Q: The starting design is a nanobody against a Bacteroidota protein annotated as ammonia monooxygenase.

Nanobody: EVQLVESGGGLVQAGGSLRLSCVASGIDISDHFMAWYRQPPGNERDWVATIIDTKIAYADSVKGRFTVSRDNAKNTLYLQMNSLEPEDTATYYCWDIDNFIWGQGTLVTVSS

Target: MTKFHEIKEGVFVFHCPGCNEIHIVDSRWTFNENVNTPTISPSLLVRYRHPKGHSNKNPAPLGYSGEYVEEVCHSFIKDGAIQFLPDCTHKMAGTTVDIPDFETLHPDWKDL

Structure prediction before any mutation:
């Protein structure tokens, strides 16, 4: 079981259950070097933008010129669990959940 | 402002070819970890290909037919799609894994 998948020396990816997307951890964080029960310090802050009211499952129309919203995923990762801080904009804000096995969710990344 | 813009989608007959472009602005993607994903109508987003440094991996369903390349001078990622099949019909997205930035998508429709 591998929660952090190494894609390059010192660069890891994991599946974030809050965003349902892959996040990167690199040398900016102190890492306990345990890919099965990862701990990193300090917190992980991911920011991204998308068209308001739209998502990857409901993409904006071609030529969309409306508003964009910023999403925030802010967390601590300790002992293989991810604790989402209250400033997250996704539905898991303020909860702690287990980080899923990366290779189970992303088997197609086998050659990376 | 930082964004990825896909283009080159359209309607094509089965057996045909298309070349998709993903042009980055506000950020230099020349050494970034990048991916192509697609979302068939009414389905979830599927992985197509990933490029990390000089390594490229493809989904089994597109291997041998699709080719990823980049042009660093134009800050652009490409997806060359050959021998297109109706099952390739989808909205195609590029993704900057390093910065967690998705493009808006470009629609590819393959008719029989």
């Amino acid at each position: 079981m591998t929660k952090f998948h190494e894609i390059k020396e010192g660069v890891f990816v994991f599946h974030c259950p809050g965003c349902n997307e892959i996040h990167i951890v690199d040398s900016r964080w102190t890492f306990n070097e345990n890919v099965n029960t990862p701990t990193i310090s300090p917190s992980l802050l991911v920011r991204y933008r998308h068209p308001k009211g739209h998502s990857n499952k409901n993409p904006a129309p071609l030529g969309y010129s409306g508003e964009y919203v910023e999403e925030v995923c802010h967390s601590f990762i300790k002992d293989g669990a991810i604790q989402f801080l209250p400033d997250c904009t996704h539905k898991m804000a303020g909860t702690t959940v287990d980080i899923p096995d990366f290779e189970t969710l992303h088997p197609d990344w086998k050659d990376l | 402002e930082v964004q990825l813009v896909e283009s080159g989608g359209g309607l094509v007959q089965a057996g045909g070819s298309l070349r998709l472009s993903c042009v980055a602005s506000g950020i230099d993607i020349s050494d970034h970890f990048m991916a192509w994903y697609r979302q068939p109508p009414g389905n979830e987003r599927d992985w197509v290909a990933t490029i990390i440094d000089t390594k490229i991996a493809y989904a089994d369903s597109v291997k041998g037919r699709f080719t990823v390349s980049r042009d660093n001078a134009k800050n652009t990622l490409y997806l060359q799609m050959n021998s297109l099949e109706p099952e390739d019909t989808a909205t195609y997205y590029c993704w900057d894994i390093d910065n967690f930035i998705w493009g808006q998508g470009t629609l590819v429709t393959v008719s029989s």

How does it sit?

A: It has no reliably predicted position on the target. Structures and binding changes here are all computed, with nothing measured in a lab. Numbering runs sequentially along each chain, not by an antibody scheme, and each candidate is compared with the working design, the best so far.

Q: Is F33T+F100L a gain or a loss for binding?

A: Seemingly neither; the prediction is a wash, so the start stays. In this candidate, CDR3's Leu100 rests on target Val46 and Tyr48, while CDR1's Thr33 only grazes target Ile7.

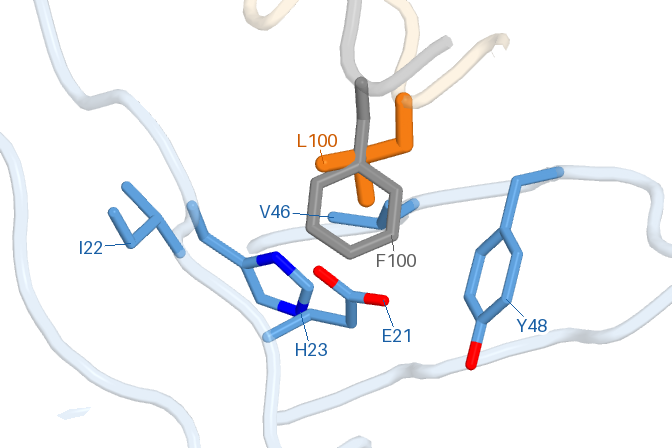
F100L near target Glu21, His23, Val46 and Tyr48, with the old side chain gray, the new one orange and target residues blue. Only one of the repeated predictions is pictured each time, with dashes for its possible hydrogen bonds; only those that persist from model to model count as bonds in the text.

Q: In what direction, if any, would I52L+A57P move binding?

A: Downward, by prediction. These CDR2 mutations reshape a hydrophobic side chain and constrain the backbone, but there is no dependable pose to explain the loss.

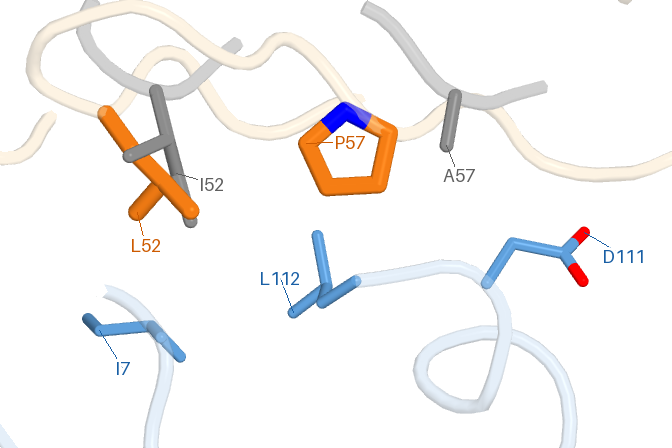
I52L+A57P with target Ile7, Asp111 and Leu112.

Q: Claim: I97Q binds better than the working design. Agree or disagree?

A: Disagree; it is predicted to bind worse. This CDR3 position may prefer a hydrocarbon to a polar amide, though the binder's placement remains uncertain.

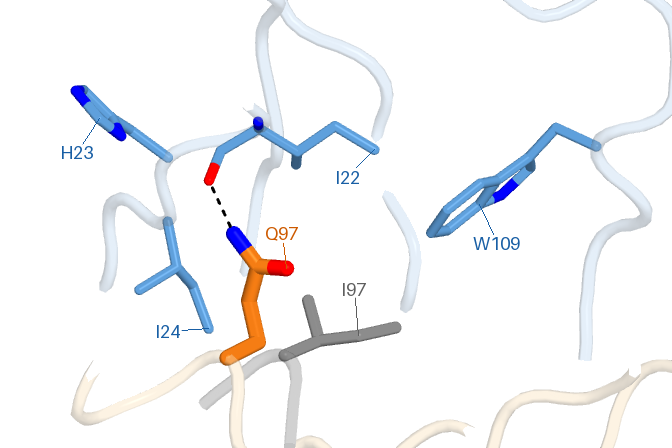
I97Q with target Ile22, His23, Ile24 and Trp109.

Q: Is K55A+A57S a gain or a loss?

A: A predicted loss. CDR2 gives up a positive charge and adds a hydroxyl, with no trustworthy contacts to show which matters.

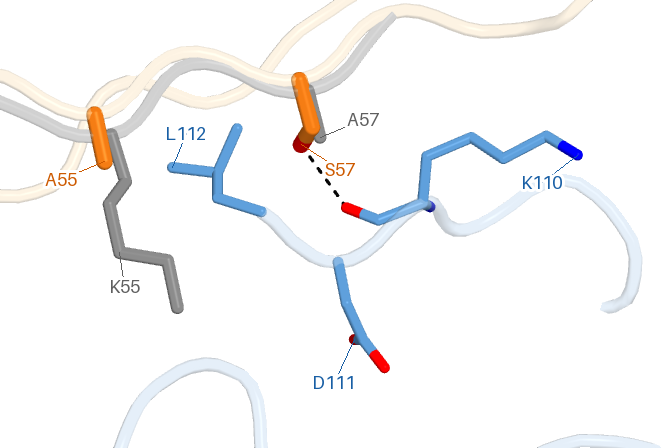
K55A+A57S with target Lys110, Asp111 and Leu112, the old binder laid onto the new pose.

Q: Which way would D53S+A57T move binding?

A: Downward, as computed. CDR2 loses a negative charge and gains a branched polar side chain, and the pose is still unresolved.

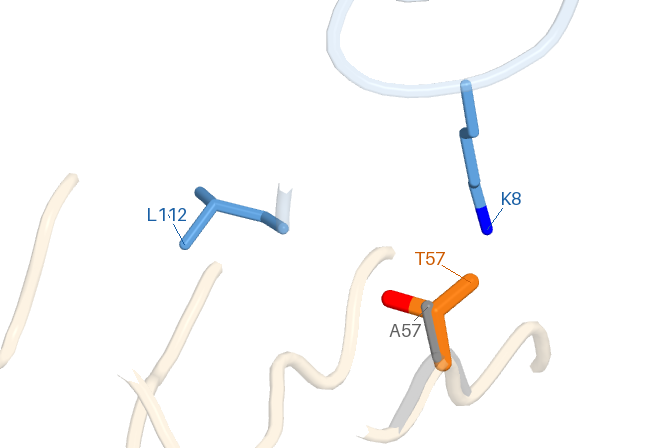
A57T with target Lys8 and Leu112, the old binder laid onto the new pose.

Q: Claim: D53Q+A57L is the better binder. Agree?

A: Disagree; modelled binding is weaker. A neutral amide and a larger hydrophobic group at those same positions also leave the nanobody unplaced. The start remains the working design.

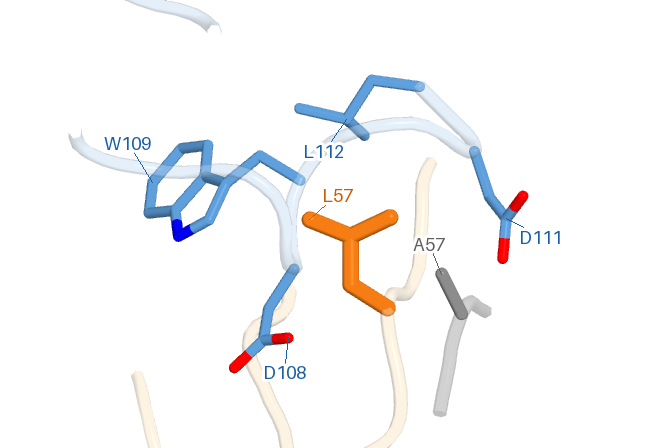
A57L with target Asp108, Trp109, Asp111 and Leu112.

Q: Does I97L+D98N amount to a gain or a loss?

A: A predicted gain, and both mutations carry forward. A pose now emerges, with binder Leu97 against Ile22 and Ile24 on a target strand, and binder Asn98 brushing that Ile24. Leucine's shape may suit this hydrophobic patch, or removing a charge beside it may help; the pair does not separate these effects.

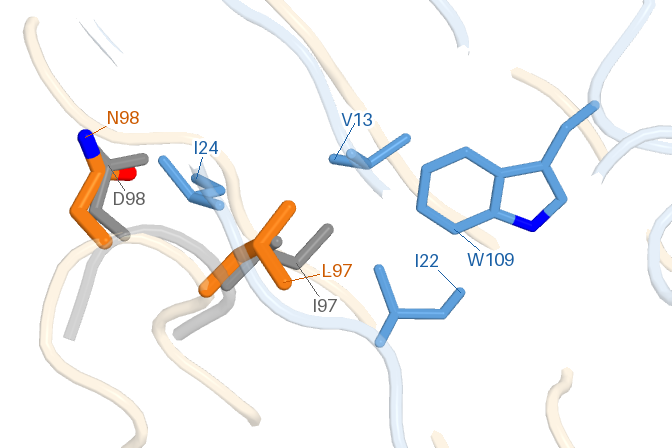
I97L+D98N with target Val13, Ile22, Ile24 and Trp109.

Q: Where would D53Y+A57S take binding?

A: Sharply downward, in the prediction. In the working design, Asp53 forms a salt bridge with target Lys8, and Ala57 lies against target Leu112. The candidate loses any clear pose. Removing the charge pair is a plausible cause, but the serine may contribute.

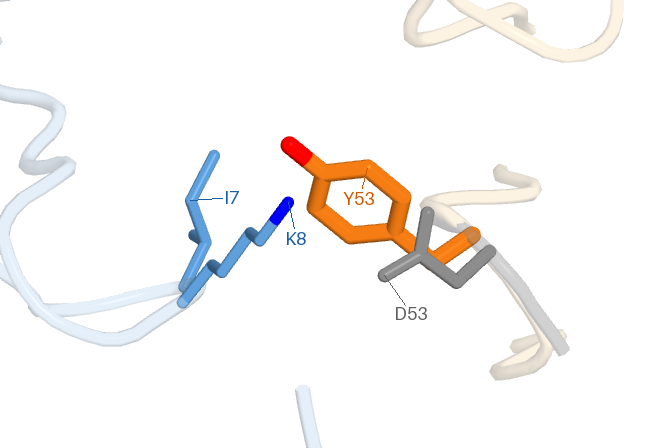
D53Y with target Ile7 and Lys8.

Q: Claim: A57D alone improves binding. Agree or disagree?

A: Disagree; it is expected to bind far worse. A carboxylate replaces the methyl that meets target Leu112, and the pose becomes uncertain. A charge probably pays too much to shed water beside that hydrophobic side chain.

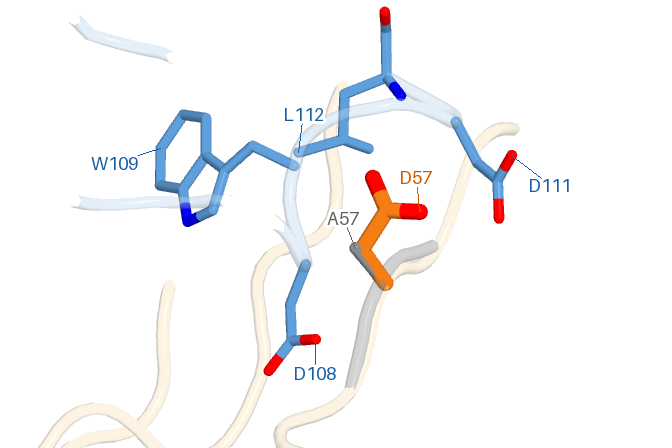
A57D with target Asp108, Trp109, Asp111 and Leu112, the variant laid onto the earlier design's pose.

Q: Gain or loss for T50S+F100H?

A: A computed gain, and both join the working design. Binder Thr50 touches target Trp109 and Leu112; the smaller serine keeps only Leu112. Binder Phe100 spans target Glu21, His23, Val46 and Tyr48; the more polar histidine keeps His23 and Val46. Meanwhile, binder Phe33 trades target Lys8, Val11 and Ile24 for Trp109 and Leu112, and binder Arg45 gains a hydrogen bond to the backbone of target Asn56. The smaller side chains may let the whole face settle better.

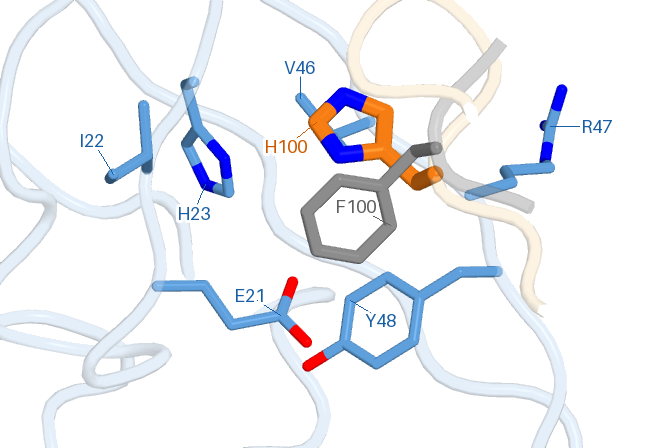
F100H with target Glu21, His23, Val46 and Tyr48.

Q: In what direction, if any, would I56T move binding?

A: None; predicted binding stays about level, and the binder keeps Ile56. Either side chain only skims target Leu112, which probably makes polarity unimportant here.

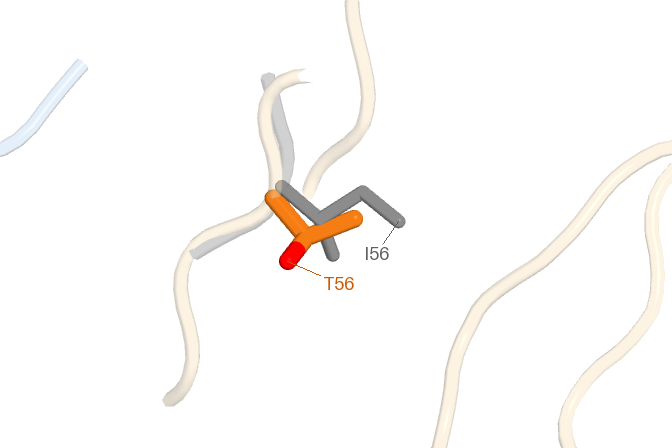
I56T, with no target residue close enough to draw.

Q: Claim: the reversion L97I beats the working design. Agree?

A: Disagree; it is modelled to bind worse. Both side chains reach target Trp109, but isoleucine meets target Ile24 in place of Ile22. Binder Phe33 leaves target Trp109 and Leu112 for Lys8, and binder Arg45 loses its bond to target Asn56, although binder Ile52 picks up target Leu112. Branching nearer the backbone seems to disturb the wider fit.

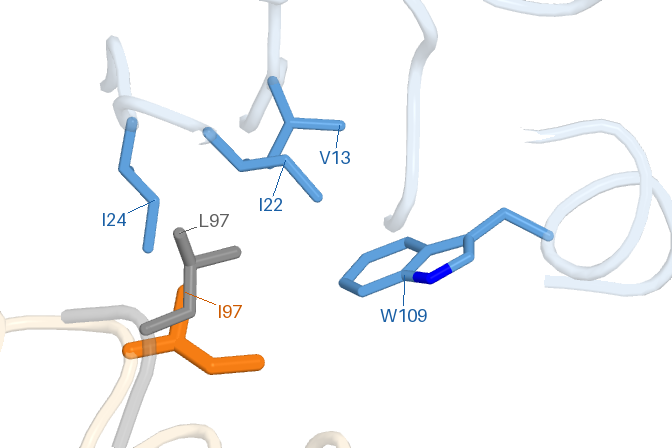
L97I with target Val13, Ile22, Ile24 and Trp109.

Q: Is S50I a gain or a loss?

A: A large predicted loss. Isoleucine adds target Trp109 to serine's contact with Leu112, but the pose shifts. Binder Phe33 returns to target Lys8, Val11 and Ile24, and binder Arg45's bond to target Asn56 disappears. This resembles the arrangement with threonine, suggesting that a branched residue at 50 crowds Phe33 off target Trp109 and Leu112.

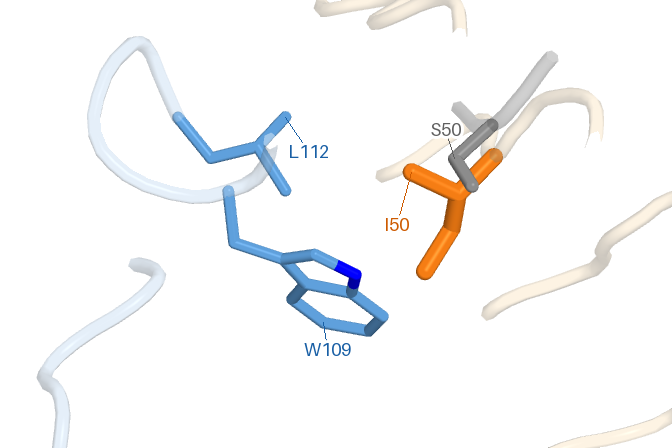
S50I with target Trp109 and Leu112.

Q: Which way would F33L move binding?

A: Upward, by prediction, so it is kept. Leucine retains target Ile7 and Trp109 and exchanges Leu112 for Ile24. Binder Trp47 and Ser50 now reach target Trp109, while binder Trp95 lets go of it. A smaller hydrophobic residue may allow better packing around that ring, apparently outweighing the new closeness of two acids, binder Asp60 and target Asp108.

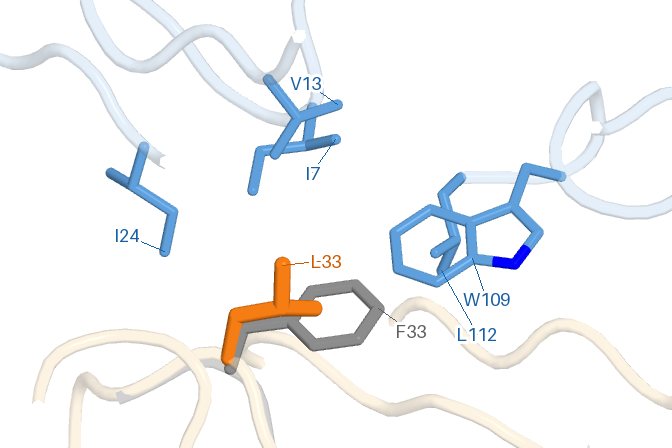
F33L with target Ile7, Val13, Ile24, Trp109 and Leu112.

Q: Claim: H32D+L97I is an improvement. Agree or disagree?

A: Disagree; computed binding is about equal, and neither is adopted. Binder position 32 makes no lasting contact either way. Position 97 swaps target Ile22 for Trp109, and binder Lys63 gains a salt bridge with target Asp111. Isoleucine's cost thus seems to depend on context, perhaps offset here by the binder's Leu33 or Asp32.

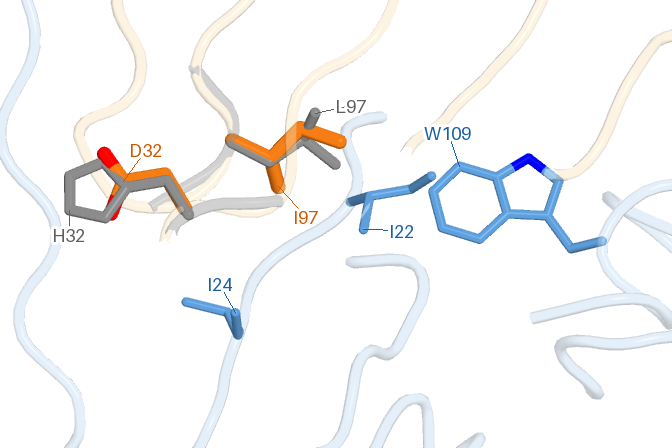
H32D+L97I with target Ile22, Ile24 and Trp109.

Q: Would A57S+H100F be a gain or a loss?

A: A heavy loss, as predicted. Binder Ser57 keeps target Leu112, adds Asp111 and hydrogen-bonds to the backbone of Asp108. Binder Phe100 regains target Glu21 and Tyr48, and binder Lys63 pairs with target Asp111. However, binder Arg45 loses both its packing and its backbone-to-backbone hydrogen bond with target Lys57. The local additions may come at the expense of that framework anchor, though neither mutation can be blamed alone.

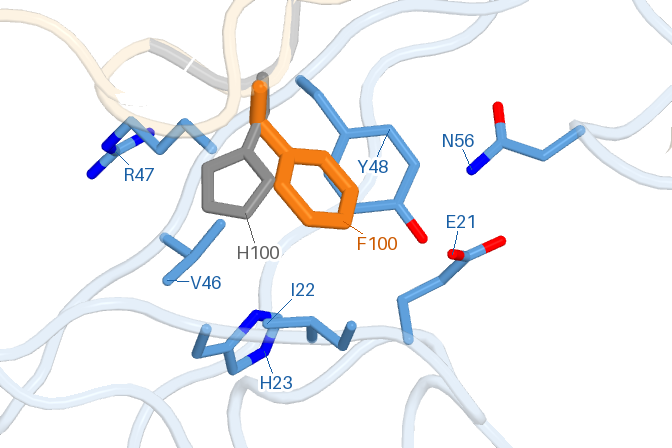
H100F with target Glu21, His23, Val46, Tyr48 and Asn56.

Q: Which design comes out best overall?

A: The one carrying F33L+T50S+I97L+D98N+F100H. It is predicted to bind far better than the start, with moderate confidence in its interface.

Its sequence: EVQLVESGGGLVQAGGSLRLSCVASGIDISDHLMAWYRQPPGNERDWVASIIDTKIAYADSVKGRFTVSRDNAKNTLYLQMNSLEPEDTATYYCWDLNNHIWGQGTLVTVSS

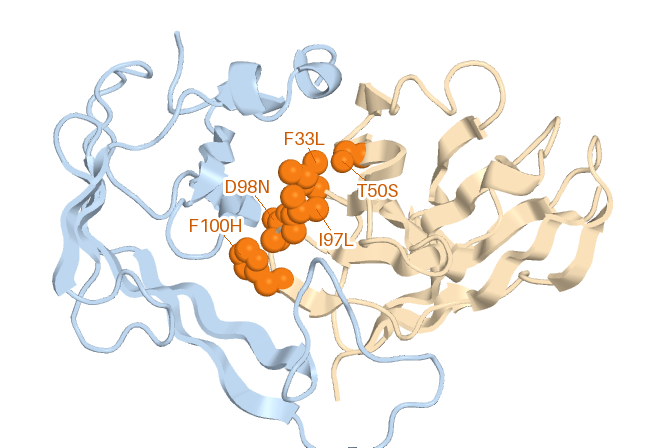
The final complex, with the target pale blue, the binder pale orange and side chains that differ from the start as orange spheres.

Q: What does this target want from a binder?

A: The predictions favor medium-sized hydrophobic side chains against its strands and helical Trp109: binder Leu33 on target Ile7, Ile24 and Trp109, and binder Leu97 on target Ile22. Alongside them, binder Asn98 meets target Ile24, and binder His100 meets target His23 and Val46, though each arrives with a partner mutation.

In CDR2, they favor small residues, with Ser50 by target Trp109 and Ala57 by target Leu112, and probably an acid at 53 to pair with target Lys8. The framework shares the interface: Trp47 lies on target Asp108 and Trp109, while Arg45, helped by Gln39, Glu44, Tyr93 and Trp102, holds the target loop containing Asn56, Lys57 and Pro59.

The predictions disfavor bulk at binder position 50, glutamine at 97 and aspartate at 57. Every other replacement tried for Ala57 also fares worse, though always in a pair. Extra local contacts appear to be a poor trade when they loosen the binder's hold on that target loop.